The target is a bacterial phosphoserine phosphatase.

Target sequence: MIEQNNRVLALFDFCETLVEFQSAARYLEIIANYRGYNMKQGLGHRVCAKLKRKVGKRIQKVLPKSYRNKFIQKPVNFEVLRGLGLKEAENIAQDFFEKELLLRVNERIMERVRYHQKLGHTIAIVSGGFEIYIRIFAKHFGIQYVVAVSLESSEGVLSGNMAGIHTMEHRKLYKLSQTLDLSMYDLAQSYAYSDCPSDIPLLSLVGNGIVVECGKDIEWAKILGFEIV

Starting nanobody, numbered sequentially along the chain: EVQLVESGGGLVQPGGSLRLSCAASGFPLEFFAMSWVRQAPGKGLEWIGRIYPLDITEYNPSLKSLVTISRDNSKNTLYLQMNSLRAEDTATYYCATKLGGGGDIGTLRYWGQGTTVTVSS

This is the structural model for those sequences.
């Protein structure tokens, strides 16, 4: 029996979950090319790397030593954003959505989005990607909420920093709790979808934490007993 | 190796209070949903409540006024505070987890050995 229930949350990671690639790195690569900037691996990732490293180390202790450092994503160079006009960044985000995001949607997971929409569930994207392009995706697919990285700007120009960046653990969860009053939802009946072990706290916030198989190693999900799709 | 060890049980008078502890090892407690469950003599398992990341709690409605679940992440320890205890609260109390998600009582995979609480005059 299918019930309409707006007290159920459906939380979705974006990269490697709703789309089949690392969208933040790609967006910054596009900007670097637009500006004639020669990107190097390992640049511009100070805050994100610190957050991932701290959470990853503690979670990795429940997993075999072979997982040490497996969950560290490529550094992202935020310097390419500094001085770019906000309107230019938004136009690039729109083009990125049309030419790349739409073409690389994970249709299996989008079926889950449509399922939750049909049941009246509250849907949110919760991502380490950038709000500037994720909001375009969310609007297109009728997704209600976006919790993602905001880019800092002043007088229409990007600073090259994240807005509201913190060194605290649970950054995604704290931002989520600021966007939605989690006490209004039946977390035991709620869902979360992600491909990444750094999202174990997000997947554990709800009764139905679901790990998305995307061609990468999923043994961590089996070890921890998450449902896998 | 995941291990859960409960403590703090014992004899308590009706109307009394007791705090149970669950020492967790092998995983960082703060990132996973944790449950308290009890079993009265000759009865089935009864779910007491659950704590999620961000310390969000859920309780069995019949027990909500009597219990509080909390944790101290620096000690990797889960707590169950019980108040206004009655004879029917005599049970073995367990902490348990699925690790992956919140899980119903039947899906909890890791259990402590339990600590016994006896409420008697």
């Amino acid at each position: 029996m299918i019930e309409q229930n707006n007290r159920v949350l459906a939380l979705f990671d974006f990269c490697e979950t709703l789309v089949e690639f690392q969208s933040a790195a790609r967006y910054l690569e596009i900007i670097a090319n637009y500006r004639g900037y020669n990107m190097k691996q390992g640049l511009g990732h100070r805050v994100c790397a610190k957050l991932k490293r701290k959470v990853g180390k503690r979670i990795q202790k429940v997993l075999p030593k072979s997982y040490r450092n497996k969950f560290i994503q490529k550094p992202v160079n935020f310097e390419v954003l500094r001085g770019l006009g906000l309107k230019e960044a938004e136009n690039i985000a729109q083009d990125f959505f049309e030419k790349e995001l739409l073409l690389r949607v994970n249709e299996r997971i989008m079926e889950r989005v449509r399922y939750h929409q049909k049941l009246g569930h509250t849907i949110a994207i919760v991502s380490g990607g950038f709000e500037i392009y994720i909001r375009i995706f969310a609007k297109h697919f009728g997704i209600q909420y976006v919790v993602a990285v905001s880019l800092e700007s002043s007088e229409g120009v990007l600073s090259g920093n994240m807005a509201g960046i913190h060194t605290m653990e649970h950054r995604k969860l704290y931002k989520l709790s600021q966007t939605l009053d989690l006490s209004m939802y039946d977390l035991a009946q709620s869902y979360a979808y992600s491909d990444c072990p750094s999202d174990i706290p997000l997947l554990s916030l709800v009764g139905n934490g679901i790990v998305v198989e995307c061609g990468k190693d999923i043994e961590w999900a089996k070890i921890l007993g998450f449902e896998i799709v | 190796e995941v291990q859960l060890v409960e403590s703090g049980g014992g004899l308590v008078q009706p109307g009394g209070s007791l705090r149970l502890s669950c020492a967790a090892s092998g995983f960082p407690l703060e990132f996973f949903a944790m449950s308290w469950v009890r079993q009265a003599p000759g009865k089935g398992l009864e779910w007491i409540g659950r704590i999620y990341p961000l310390d969000i709690t859920e309780y069995n409605p019949s027990l909500k006024s009597l219990v509080t679940i909390s944790r101290d992440n620096s000690k990797n320890t889960l707590y169950l505070q019980m108040n206004s205890l009655r004879a029917e609260d005599t049970a073995t109390y367990y902490c348990a987890t699925k690790l992956g998600g919140g899980g119903d009582i039947g899906t909890l995979r890791y259990w402590g050995q339990g600590t016994t609480v006896t409420v008697s005059s």

All structures and binding effects described here are predicted by computation; none is measured in the laboratory.

## Variant 1: F31Y

The F31Y variant is predicted to bind worse than the starting design, which remains the current lead. In the binder's CDR1, Phe31 rests against target Arg58, Ile59, His170 and Pro201, and its backbone hydrogen-bonds to Ser204. Tyrosine loses the Pro201 and Ser204 interactions, suggesting that the added hydroxyl shifts how the residue sits.

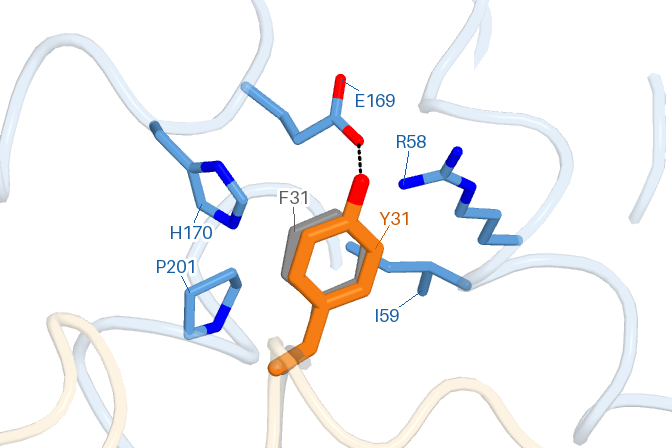
F31Y, with the old side chain in gray, the new one in orange, and target Arg58, Ile59, Glu169, His170 and Pro201 in blue. Only one of the repeated predictions is pictured each time, with dashes for its possible hydrogen bonds; a bond that most other predictions lack is treated as absent in the text.

## Variant 2: E30L

With E30L, computed binding goes down. Glu30 in CDR1 forms a salt bridge with target Arg58, whereas leucine lies against target Tyr67. Binder Pro28 also loses Arg58, and Phe31 loses Ile59, so the charge pair may help hold the loop against this target helix.

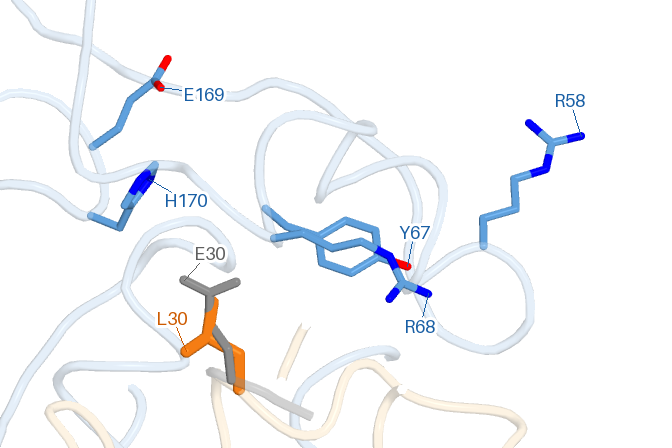
E30L beside target Arg58, Tyr67, Arg68, Glu169 and His170.

## Variant 3: P28I

P28I is predicted to diminish binding. The ring of Pro28 in CDR1 leans on target Arg58, but isoleucine finds no consistent partner. The larger nonpolar side chain appears to give up a contact without supplying another.

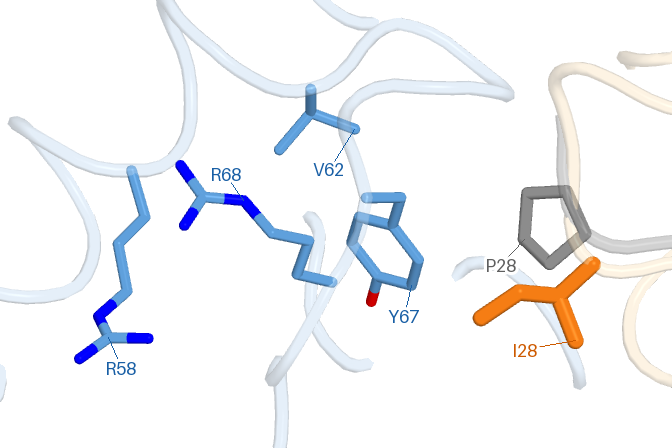
P28I with target Arg58, Val62, Tyr67 and Arg68.

## Variant 4: L54Y

Predicted affinity falls sharply with L54Y. Leu54 in CDR2 sits against Leu173 and Tyr174 on a target helix. The tyrosine variant cannot be placed reliably on the target, leaving its contacts unknown. One possibility is that this patch needs the size and nonpolar shape of leucine.

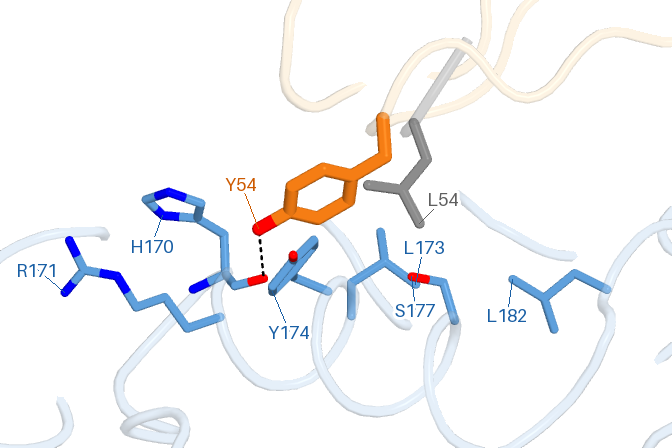
L54Y near target His170, Leu173, Tyr174, Ser177 and Leu182.

## Variant 5: P53L

The P53L variant is predicted to bind far worse. Pro53 in CDR2 nestles against target Pro201, Ser204 and Leu205, and with leucine no dependable binding geometry emerges. Proline is compact and restricts the backbone, so its replacement could both crowd the site and loosen the loop.

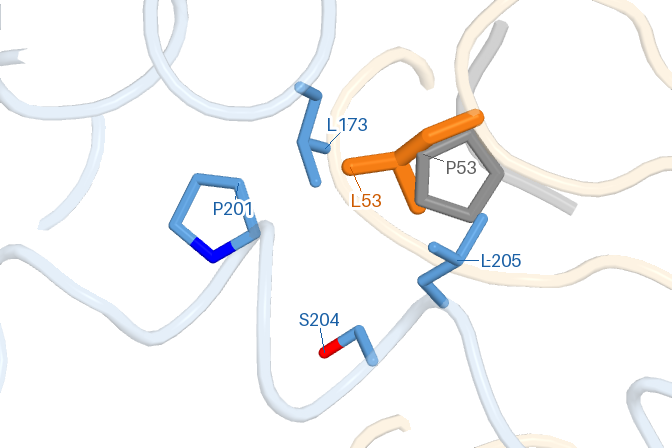
P53L among target Leu173, Pro201, Ser204 and Leu205.

## Variant 6: K98R

K98R leaves computed binding essentially unchanged. Lys98 in CDR3 only grazes target Leu224 and Gly225. Arginine hydrogen-bonds to the Gly225 backbone, and the backbone of binder Leu99 gains a bond to target Ser204. These additions bring no evident benefit, and the change is not kept.

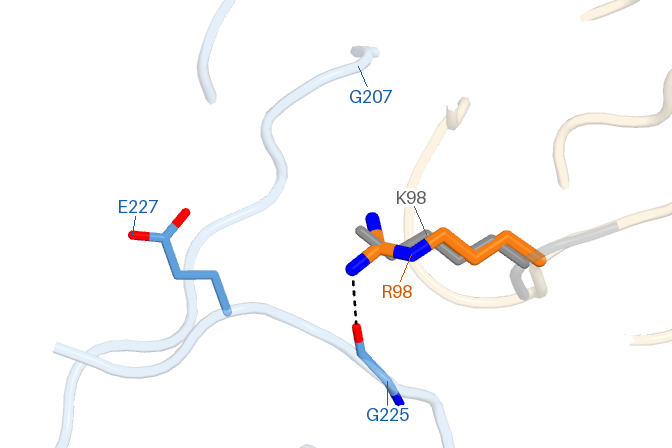
K98R with target Gly207, Gly225 and Glu227.

## Variant 7: E58D

E58D is predicted to boost binding, and the variant becomes the current lead. Binder Glu58, in CDR2, holds a negative charge close to target Asp186. The shorter aspartate avoids that approach and merely brushes target Ala188, which plausibly eases repulsion. Binder Arg109 also gains a hydrogen bond to the backbone of target Leu224, which may contribute.

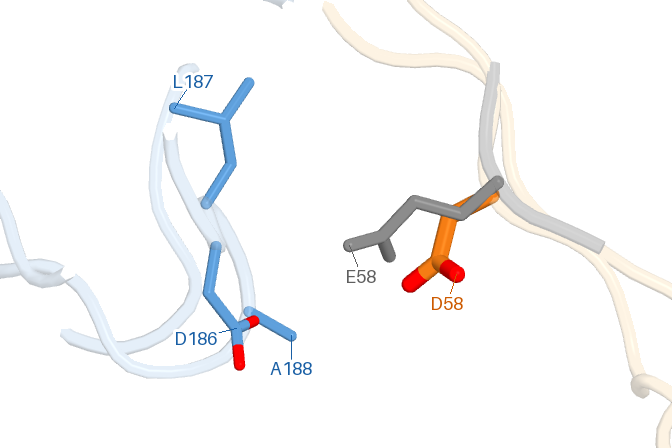
E58D beside target Asp186, Leu187 and Ala188.

## Variant 8: I56T

When I56T is added to the current lead, computed binding goes down steeply. Ile56 in CDR2 covers target Leu182 and Leu187, while the threonine variant has no trustworthy placement. A smaller side chain bearing a hydroxyl is probably a poor partner for these leucines.

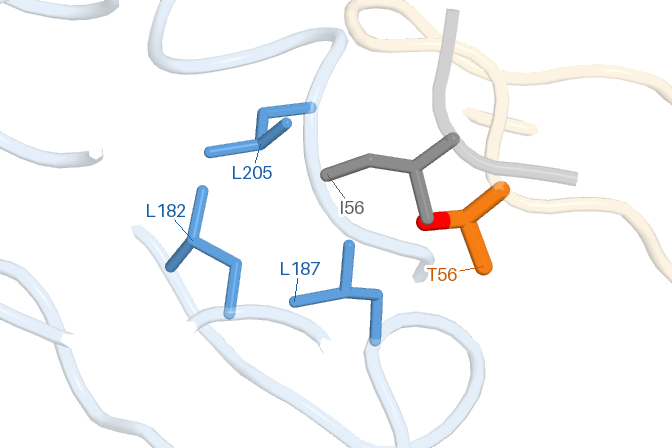
I56T with target Leu182, Leu187 and Leu205.

## Variant 9: G101K

G101K is predicted to diminish binding greatly. Gly101 in CDR3 skims target Leu203, Ser204, Val206 and Phe226. With lysine, the arrangement of the complex is uncertain. Glycine's light contacts may reflect a tight, largely nonpolar space that cannot accept a long, charged side chain.

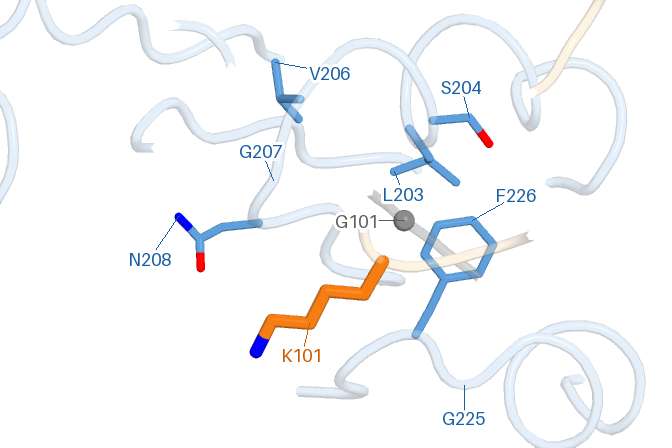
G101K among target Leu203, Ser204, Val206, Gly207 and Phe226.

## Variant 10: Y52K

With Y52K, the nanobody is predicted to bind much worse. Tyr52 in CDR2 lays its ring against target Leu187, Leu205 and Val206, whereas lysine makes only glancing contact with Leu187, Ser204 and Leu205. The backbone hydrogen bond between binder Gly102 and target Val206 also disappears. A flexible, charged chain seems unable to replace a broad ring on this hydrophobic surface.

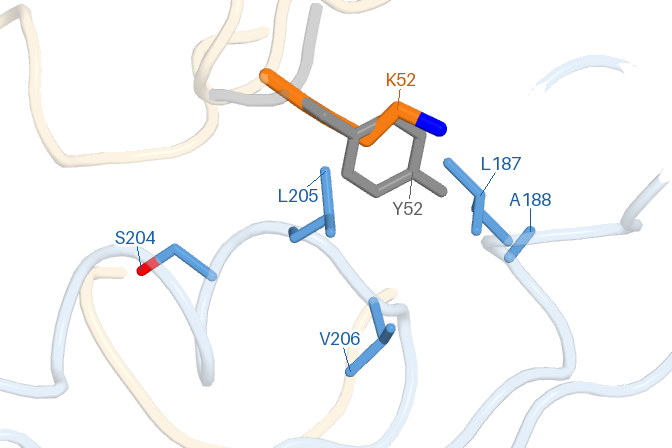
Y52K near target Leu187, Ala188, Ser204, Leu205 and Val206.

## Variant 11: A33E

Predicted affinity falls by a wide margin with A33E. At this CDR1 position, both alanine and glutamate scarcely reach target Ser204. The losses lie elsewhere: binder Tyr52 and Gly102 give up their interactions with target Val206, and Pro53 parts from target Pro201. The added bulk and charge may unsettle the neighboring loops.

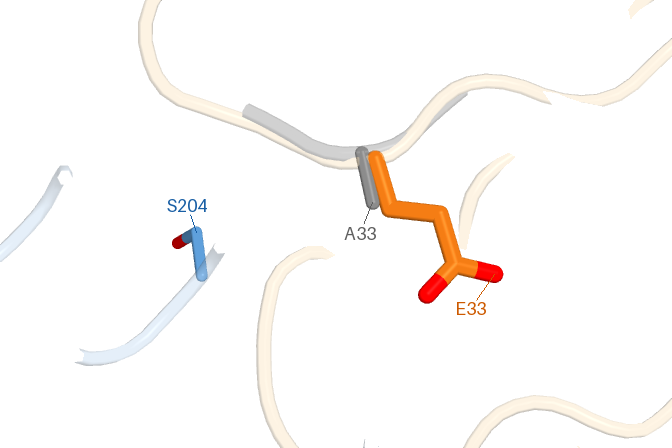
A33E beside target Ser204.

## Variant 12: G103V

Computed binding goes up with G103V, which joins E58D in the current lead. Gly103 in CDR3 hardly meets target Gly207, while valine fits against both Ala188 and Gly207. This new nonpolar contact apparently outweighs the loss of two interactions with target Val206, the packing of binder Tyr52 and the backbone bond of Gly102.

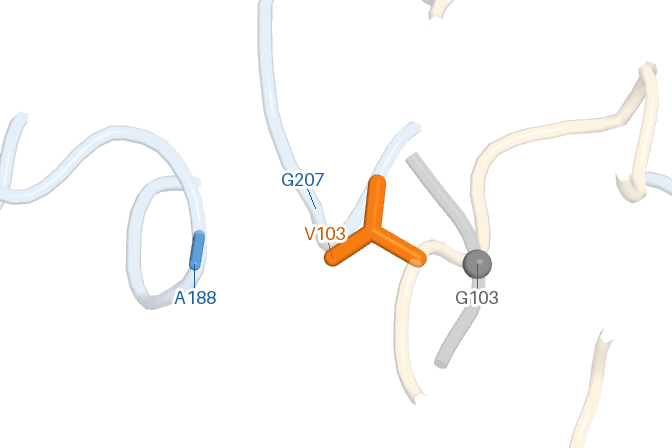
G103V with target Ala188 and Gly207.

## Variant 13: R109F

The R109F variant is predicted to bind far worse than the current lead. Arg109 in CDR3 hydrogen-bonds to the backbone of target Leu224, and phenylalanine makes no lasting contact. Leu224 lies at the end of a helix, where exposed carbonyls tend to welcome a positively charged donor, which may explain the preference for arginine.

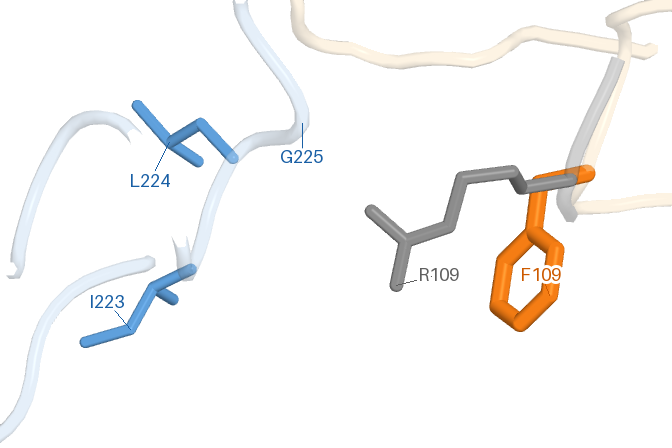
R109F near target Ile223, Leu224 and Gly225.

## Variant 14: P28T

With P28T, predicted affinity rises, and the current lead becomes P28T/E58D/G103V. Threonine preserves proline's contact between CDR1 and target Arg58 and adds a hydrogen bond to that residue's backbone. Farther away, binder Tyr52 regains target Val206, and Gly101 forms a backbone-to-backbone bond with target Gly209. The gain may reflect both the local bond and better seating overall.

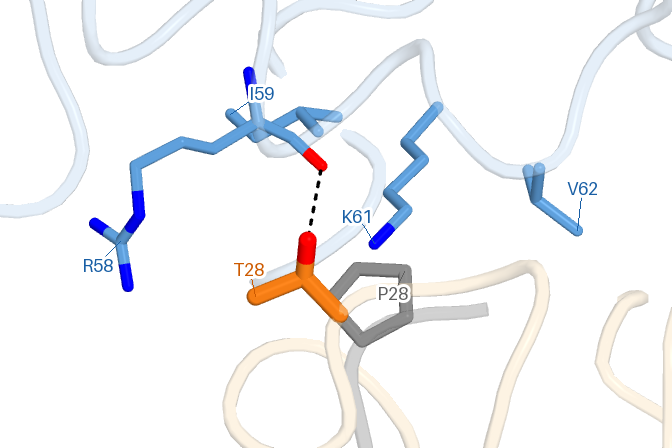
P28T alongside target Arg58, Ile59, Lys61 and Val62.

## Variant 15: G100A

G100A is predicted to diminish binding severely. In CDR3, alanine trades the backbone bond between Gly100 and target Leu224 for contact with Gly225 and Phe226. Binder Leu99 gains a hydrogen bond to target Ser204, but Phe31 loses its own, while Tyr52 and Pro53 separate from target Val206 and Pro201, respectively. One methyl group seems enough to shift the wider interface.

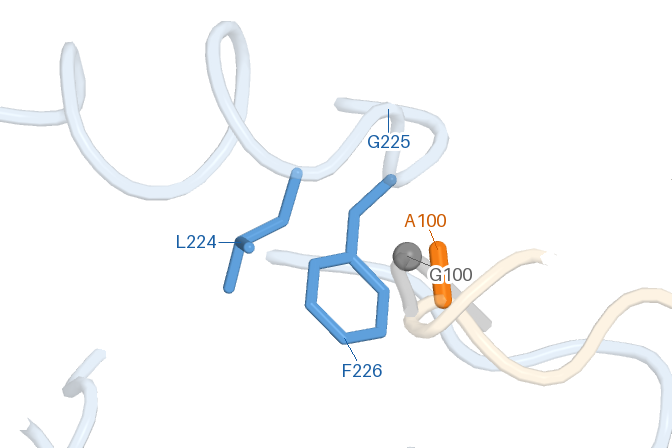
G100A with target Leu224, Gly225 and Phe226.

## Variant 16: T28D

Computed binding goes down with T28D, so threonine stays. Aspartate forms salt bridges from CDR1 to target Arg58 and Lys61, replacing threonine's packing and hydrogen bond at Arg58. The bond between binder Gly101 and target Gly209 is lost too. The charge pairs, perhaps weakened by surrounding water, do not appear to compensate.

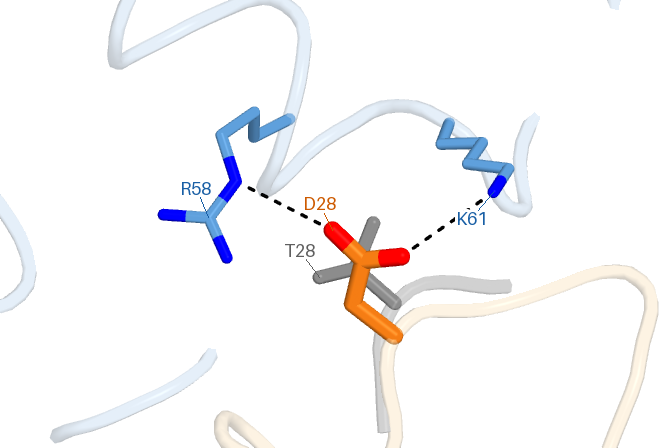
T28D beside target Arg58 and Lys61.

## Variant 17: L54T

Predicted affinity falls steeply with L54T, and the change is dropped. Leu54 in CDR2 contacts target Leu173 and Tyr174, but the threonine variant yields no reliable complex to compare. Since both a larger and a smaller hydroxyl-bearing residue fare poorly, the site probably favors a medium-sized aliphatic side chain.

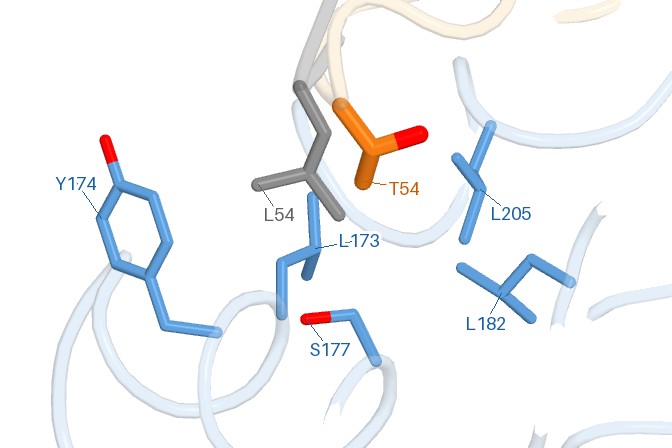
L54T laid onto the earlier design's pose, with target Leu173, Tyr174, Ser177, Leu182 and Leu205.

## Final design

The best design carries P28T/E58D/G103V. It is predicted to bind far better than the starting nanobody, and its interface is modelled with confidence.

Final sequence: EVQLVESGGGLVQPGGSLRLSCAASGFTLEFFAMSWVRQAPGKGLEWIGRIYPLDITDYNPSLKSLVTISRDNSKNTLYLQMNSLRAEDTATYYCATKLGGGVDIGTLRYWGQGTTVTVSS

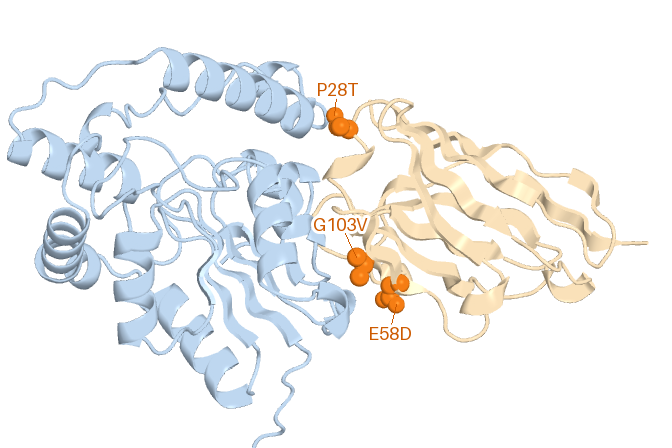
The final complex, with the target in pale blue, the binder in pale orange and the side chains changed by P28T/E58D/G103V as orange spheres.

## What the target wants from a binder

The predictions favor a closely fitted hydrophobic center. In CDR2, this means an aromatic Tyr52 against target Leu187, Leu205 and Val206, a compact Pro53 against Pro201 and Ser204, and aliphatic Leu54 and Ile56 against Leu173, Tyr174, Leu182 and Leu187. Every replacement tried at these binder positions greatly lowers computed binding.

In CDR1, the preferred residues gather around target Arg58: a small hydrogen-bonding Thr28, an acidic Glu30 and a nonpolar aromatic Phe31. Binder Phe27 and Phe32 add contact with target Val62, although neither is varied here.

CDR3 appears to work largely through the target's backbone. The predictions favor glycine at binder positions 100 and 101, bonded to target Leu224 and Gly209, and arginine at 109 as a donor to Ile223 and Leu224. Position 103 has room for a small hydrophobic side chain such as valine.

The predictions argue against polar or charged replacements in the hydrophobic center, added bulk at binder positions 33, 53, 100 and 101, and an acid at binder position 58 long enough to approach target Asp186. Extra hydrogen bonds or salt bridges do not by themselves raise predicted affinity, so each is best weighed against the contacts it displaces.